Designing a minibinder against S-adenosylmethionine decarboxylase

The starting design is a helical minibinder of 94 residues that rests its first and third helices against S-adenosylmethionine decarboxylase from Bacteroidota.

Target sequence: MSYIPGLHILAEIITEEQYLLEEFSSLKEYLNELVKRYELTEVGQVFHNFQPAGFTGVLCLTESHISIHTWPENHLLTLDIYLSNYQKQNDQKARDIFENLKIFFRAKSFNVQEIKR

Starting binder sequence: SEELREAEELKAAYDKLRELKTAAYQNRDDIEKAKELLEKTKKAAEELKAALERFLRKFPNGEEAELMKGMYIVVLAKEESLEEFERKLEAAEQ

In silico complex, binder last:
């Protein structure tokens, strides 16, 4: 059986709503809802707030991960979504999660790259 | 609309809260000044929390409701963070 590459979404999002980039609690709650909605299996998460503002966070999944790092002074966040295709096709699920995160962050603009690995 | 105008006022209040918190942190080595700014920050957070509660009761299904719910959650978390910062300032004073 050969390895089937998963979809790795790499993105930068610009938002005018800086408060979404300053403290992780609202995002953490939203991600927990997405995990349930998309039937993902979480094995752990780490979130850290920087002072005076900004955060980093990683959601570790059995399928792989979602990570976010923010730069509030630049109105910017960087985002990784990586879902493996081990037992089922997850490419569309990864894209759907990205669409949901664009909505959550009120994306004004974004750059995105998709890599199969 | 009345909703959009009130939402813009809440965003402006949040910006003021951000400025106060940033100033408190930047002055953390001047304990008396940091404590003064922290008290102003805590008051601004309490006022914004109350205003957000009123907004969400008034416009529970409005166009800005989801964004303002997010802001409310952030303000609640910031109140906890401000208490932790206060404890650190008090410890440094000892």
């Amino acid at each position: 059986m050969s390895y089937i590459p998963g979809l790795h979404i790499l993105a930068e999002i610009i938002t005018e709503e800086q408060y979404l980039l300053e403290e992780f609690s609202s995002l953490k709650e939203y991600l927990n809802e997405l995990v349930k909605r998309y039937e993902l299996t979480e094995v752990g998460q780490v979130f850290h707030n920087f002072q005076p503002a900004g955060f980093t966070g990683v959601l570790c999944l059995t399928e792989s991960h979602i990570s976010i790092h923010t730069w509030p002074e630049n109105h910017l966040l960087t985002l990784d979504i990586y879902l493996s295709n081990y037992q089922k096709q997850n490419d569309q699920k990864a894209r759907d999660i990205f669409e949901n995160l664009k909505i959550f962050f009120r994306a004004k603009s974004f750059n995105v790259q998709e890599i199969k690995r | 609309s009345e909703e959009l105008r009130e939402a813009e006022e809440l965003k402006a209040a949040y910006d003021k809260l951000r400025e106060l918190k940033t100033a408190a942190y930047q002055n953390r080595d001047d304990i008396e000044k940091a404590k003064e700014l922290l008290e102003k920050t805590k008051k601004a957070a309490e006022e914004l929390k109350a205003a957000l509660e009123r907004f969400l009761r008034k416009f529970p299904n409005g166009e800005e409701a989801e964004l303002m719910k997010g802001m409310y959650i952030v303000v609640l978390a910031k109140e906890e963070s401000l208490e932790e910062f206060e404890r650190k300032l008090e410890a440094a004073e000892q």

The binder's Y14, L67, M71 and V74 gather around target Y19, while charged side chains pair with target E17, E22 and R106. All structures and changes in binding here are computed, not measured. Each trial is compared with the parent sequence, the best design up to that point. Residues belong to the binder unless marked as the target's.

1. What does R18Y do in the first helix? The predicted effect is negative. Arginine forms a salt bridge with target E22 and a hydrogen bond with target Q18. Tyrosine has no positive charge to offer, which may be why the model finds no reliable placement for this variant.

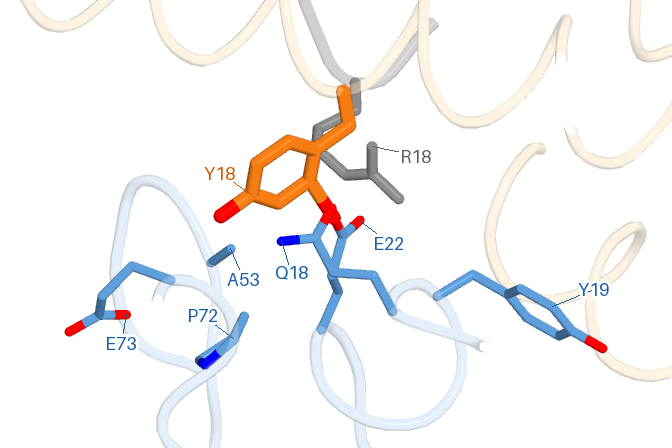
R18Y near target Q18, Y19 and E22, with the old side chain gray, the new one orange and target residues blue. In every panel, a dashed line is a polar contact in that particular model; the text follows the consensus of the predictions, so the two can differ.

2. How does M71L fare in the third helix? The variant is less likely to bind, by the model, and its position is uncertain. Methionine lies against target Y19. Leucine is also hydrophobic, but being shorter and branched it may fit the ring less well.

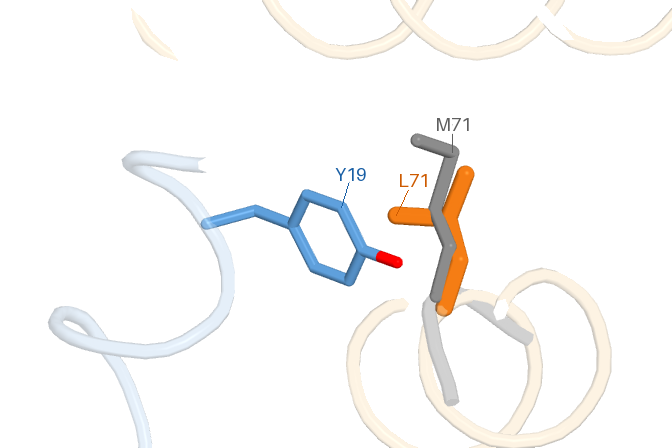
M71L beside target Y19.

3. What comes of V74S? The modelled interface deteriorates, leaving no trustworthy pose. Valine supplies a nonpolar surface to target Y19, which small, polar serine probably cannot match.

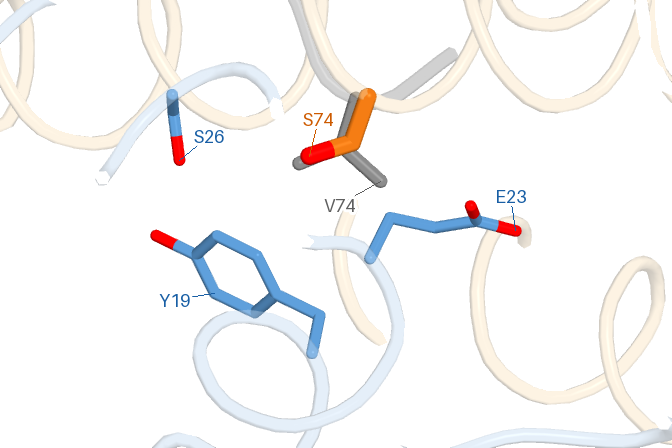
V74S with target Y19, E23 and S26.

4. What happens with R18P/E64M/S81D? This design is predicted to be less likely to bind and has no dependable placement. It removes the charges that pair R18 with target E22 and E64 with target R106, and adds an acid where S81 grazes target Q51. Proline also tends to disrupt helices, but the replacements cannot be judged separately.

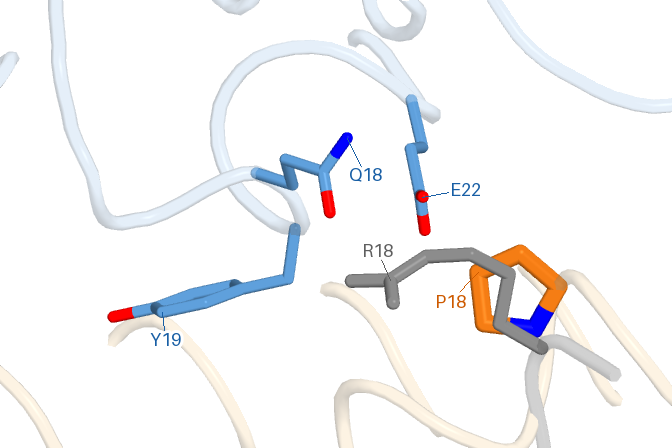
R18P near target Q18, Y19 and E22, with the variant laid onto the parent's pose.

5. And R18N alone? Its predicted effect is negative, with the pose left unresolved. Asparagine can form hydrogen bonds, but it is short and neutral. Together with the tyrosine result, this suggests that target E22 favors a long, positive partner.

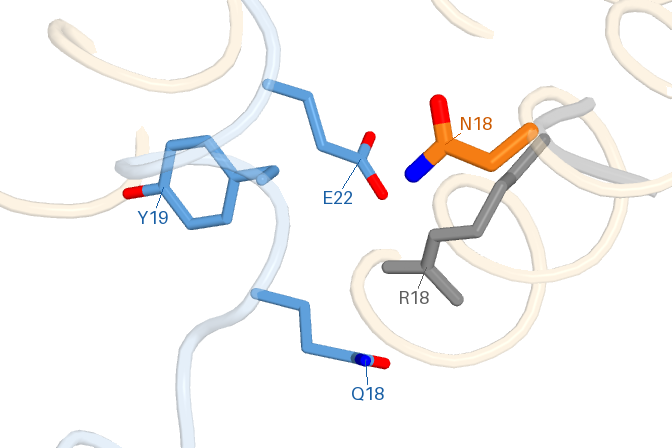
R18N superimposed on the parent's pose beside target Q18, Y19 and E22.

6. Where does V74L lead? By the model, binding becomes less likely, and no convincing arrangement emerges. Leucine is nonpolar like valine but branches farther from the backbone, so shape seems to matter beside target Y19.

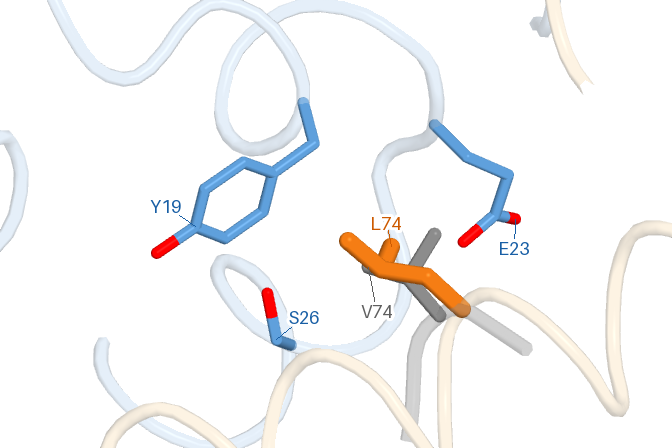
V74L among target Y19, E23 and S26.

7. What do Y14F/I73R/K78Y do together? The modelled interface is about as good as before, so the parent sequence stays. F14 still touches target Y19 but loses the hydrogen bond to target E22, while Y78 gains one. R73 trades close packing for a hydrogen bond to target S26 and a salt bridge with target E29. Gains and losses may cancel.

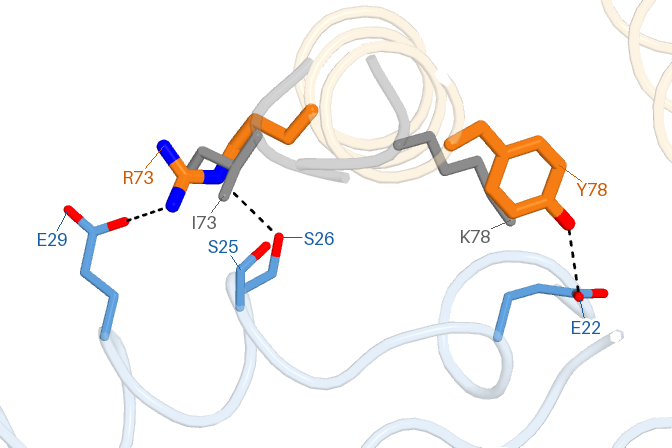
I73R and K78Y with target E22, S25, S26 and E29.

8. How does I73V compare? The predicted effect is neutral, and it is not carried forward. Valine lies against target S25 and S26 just as isoleucine does, so the extra carbon appears dispensable.

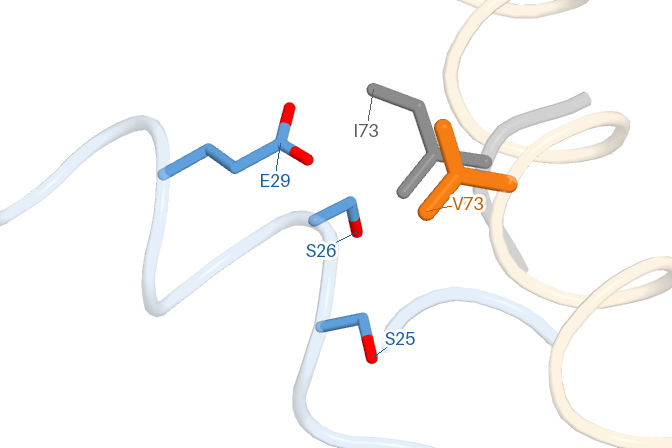
I73V facing target S25, S26 and E29.

9. What follows from Y25L? Binding is about equally likely, by the model, and the parent sequence stands. Leucine gives up tyrosine's contact with target Q51 and P52, and T22 also leaves target P52. Meanwhile L67 reaches target L20 and I73 reaches target E29, perhaps compensating.

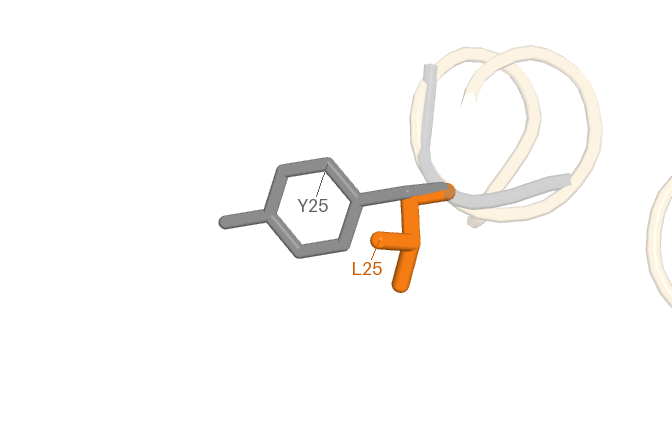
Y25L, with the old binder laid onto the new pose and no target residue near enough to draw.

10. What does V74I bring? The modelled interface improves greatly, and this becomes the parent sequence. Isoleucine keeps the contact with target Y19 and extends to target E23 and S26. Elsewhere, K21 gains a hydrogen bond to target Q51 and T22 leaves target P52. Unlike leucine, isoleucine retains valine's branch next to the backbone, so it probably fills more space while preserving the fit.

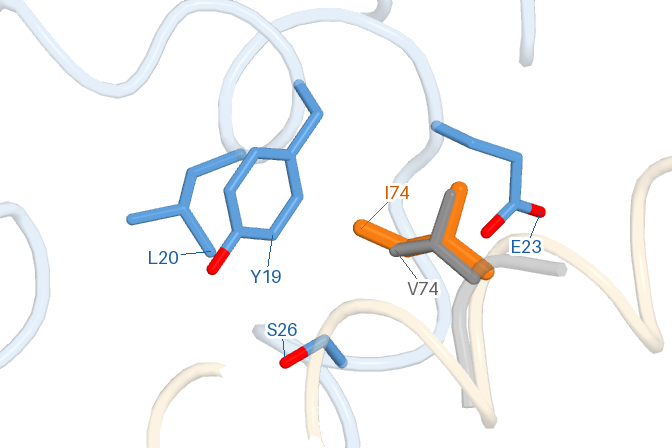
V74I surrounded by target Y19, L20, E23 and S26.

11. How does L67F/I73L/I74V turn out? The predicted effect is strongly negative. F67 adds contact with target Y19 and L20, but L73 leaves target S25 and S26, and V74 no longer reaches target S26. K21 loses its hydrogen bonds, and K11 comes near the like charge of target R106. Undoing the previous gain plausibly contributes, though the other replacements may too.

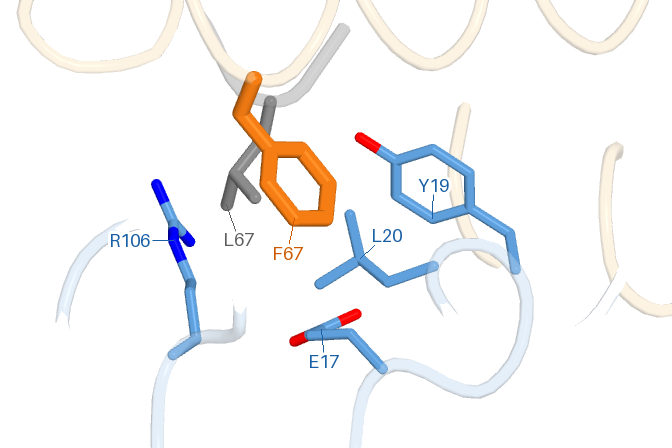
L67F with target E17, Y19, L20 and R106.

12. What about K11R/I73A/K78Y? The design is far less likely to bind, by the model, which cannot place it reliably. Arginine could preserve K11's pairing with target E17. However, alanine offers little surface to target S25, S26 and E29, and tyrosine cannot keep the salt bridge that K78 now makes with target E22. Any of the changes could be responsible.

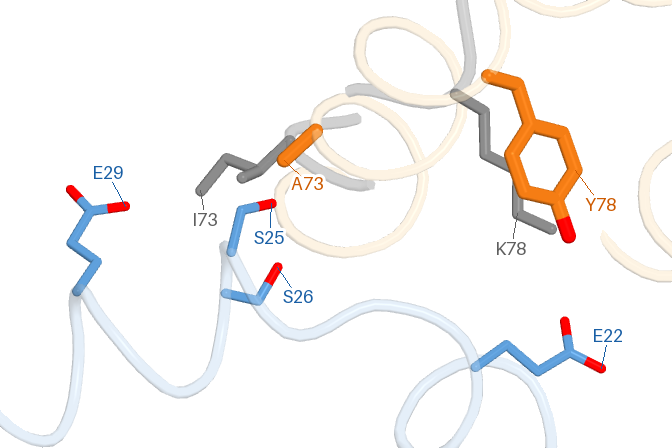
I73A and K78Y near target E22, S25, S26 and E29.

13. What is the effect of I74H? The modelled interface deteriorates sharply, and the pose becomes uncertain. A flat, polar ring is probably a poor substitute for isoleucine among target Y19, E23 and S26.

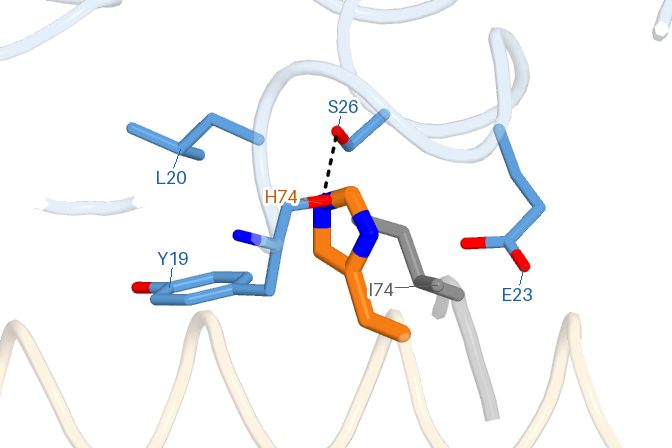
I74H alongside target Y19, L20, E23 and S26.

14. What happens with G70K? The predicted effect is strongly positive, making this the new parent sequence. Glycine only brushes target Y19 and S26. Lysine lies along target L20, S26 and F104 and forms a hydrogen bond to the backbone of target F104. I74 also reaches target L20, although L67 loses its backbone hydrogen bond with target Y19. Lysine seems to fill an empty space, its carbon chain covering nonpolar surface and its tip finding a polar partner.

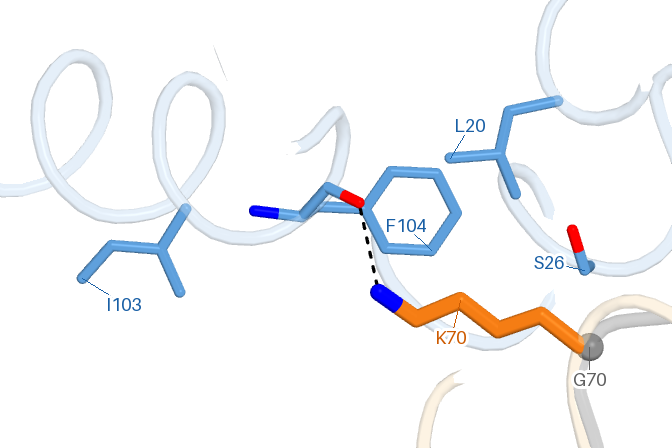
G70K with target L20, S26, I103 and F104.

15. How does K11I/E64Q/M71F do? Binding is predicted to be much less likely, with no credible pose. K11's salt bridge to target E17 is no longer possible, and a rigid ring replaces flexible methionine against target Y19. E64 only grazes target R106 in this parent, so its loss may matter least, but that is not tested separately.

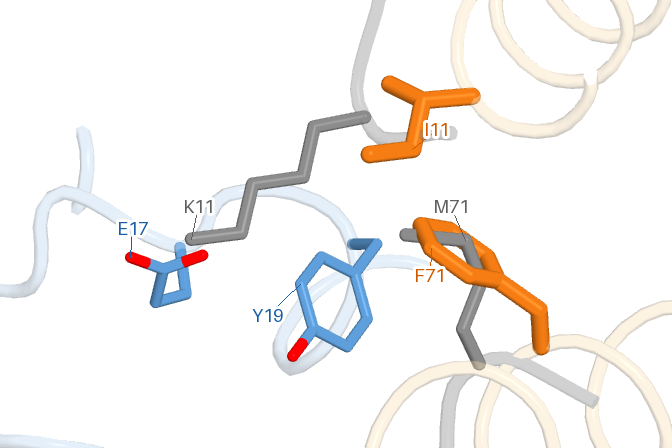
M71F and K11I near target E17 and Y19.

16. What results from A65Y/M68R/A77G? The modelled interface improves, and all three replacements are carried forward. Where methionine only skims target Y19, R68 forms a hydrogen bond with it and takes over from K11 in pairing with target E17. Y65 makes no lasting contact, and G77 loosens the contact with target E23, which K78 now touches. L67 regains its backbone hydrogen bond, and S81 forms one with target Q51. R68 is an appealing explanation, but its share is unknown.

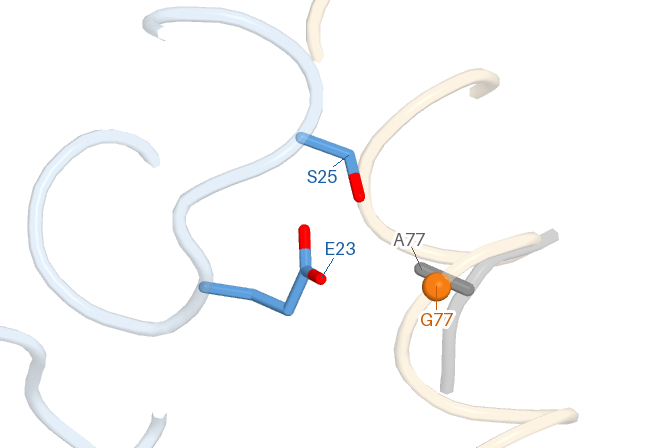
A77G next to target E23 and S25.

17. How does R18K compare? The variant is less likely to bind, by the model. Lysine keeps the salt bridge with target E22 and the hydrogen bond to target Q18, but no longer nestles against the latter. Arginine's broad, flat tip appears to contribute something beyond charge.

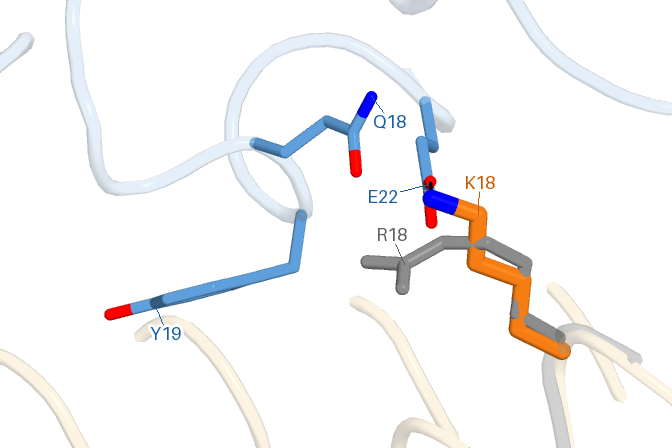
R18K facing target Q18, Y19 and E22.

18. What does I73L do by itself? The predicted effect is large and negative. Leucine touches target S26 but loses target S25. I74 also loses target S26 and R18 its hydrogen bond to target Q18, although L67 gains contact with target Y19. Moving the branch may shift the whole binder. Since valine was tolerated earlier, as was arginine in a combination, leucine's particular shape seems the likelier problem than its size.

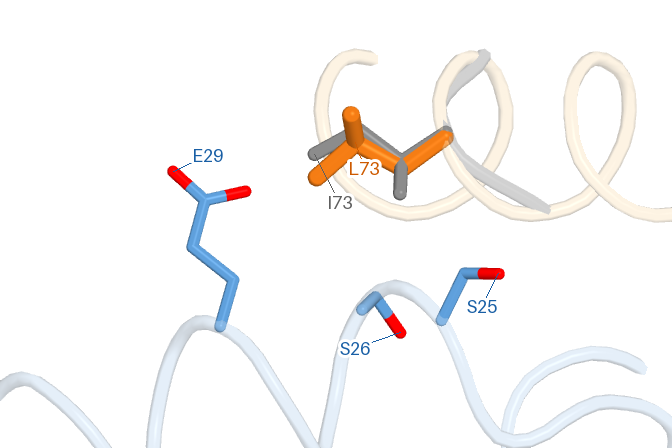
I73L beside target S25, S26 and E29.

19. What comes of R18A/M71Q/S81G? The modelled interface deteriorates badly, and no firm placement is found. Alanine cannot reproduce arginine's bonds to target Q18 and E22, glutamine puts a polar group against target Y19, and glycine lacks the hydroxyl that serine offers target Q51. Earlier results cast suspicion on positions 18 and 71 without dividing the blame.

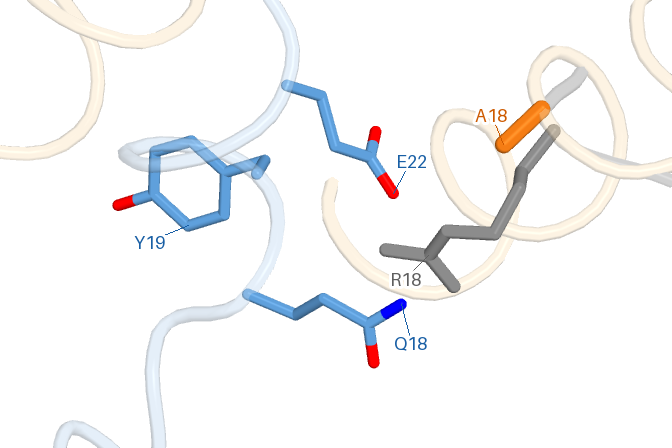
R18A with target Q18, Y19 and E22.

The best design comes from trial 16 and carries A65Y/M68R/G70K/V74I/A77G. It has a confidently modelled interface and is predicted to be far more likely to bind than the starting design.

Final binder sequence: SEELREAEELKAAYDKLRELKTAAYQNRDDIEKAKELLEKTKKAAEELKAALERFLRKFPNGEEYELRKKMYIIVLGKEESLEEFERKLEAAEQ

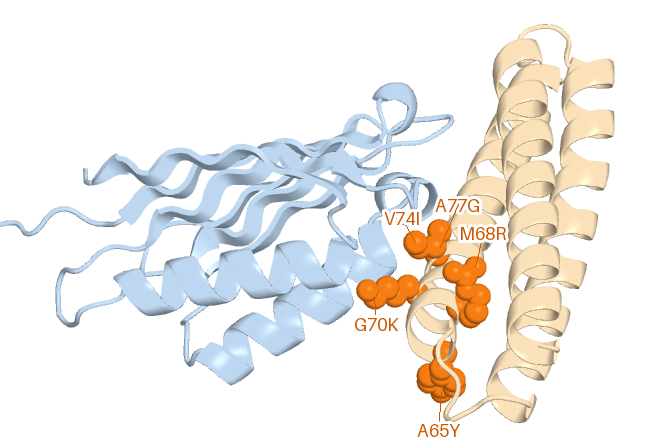
The whole final complex, with the target pale blue, the binder pale orange and side chains that differ from the start as orange spheres.

The predictions favor a close, largely nonpolar fit around target Y19 and L20, made by Y14, L67, M71 and I74. Position 74 does best with isoleucine, and position 71 with methionine rather than leucine. Lysine at 70 extends the interface to target F104, while isoleucine or valine at 73 suits target S25 and S26.

Around that center, the predictions favor positive side chains facing the target's acids, most clearly arginine at 18 for target E22. K78 pairs with the same acid and R68 with target E17, though neither is tested alone. K21, Y25 and S81 meet the loop at target Q51 and P52, where the aromatic ring appears optional. The changes to avoid, by the model, are replacing R18, even with lysine, putting leucine at 71, 73 or 74, and placing polar serine or histidine at 74.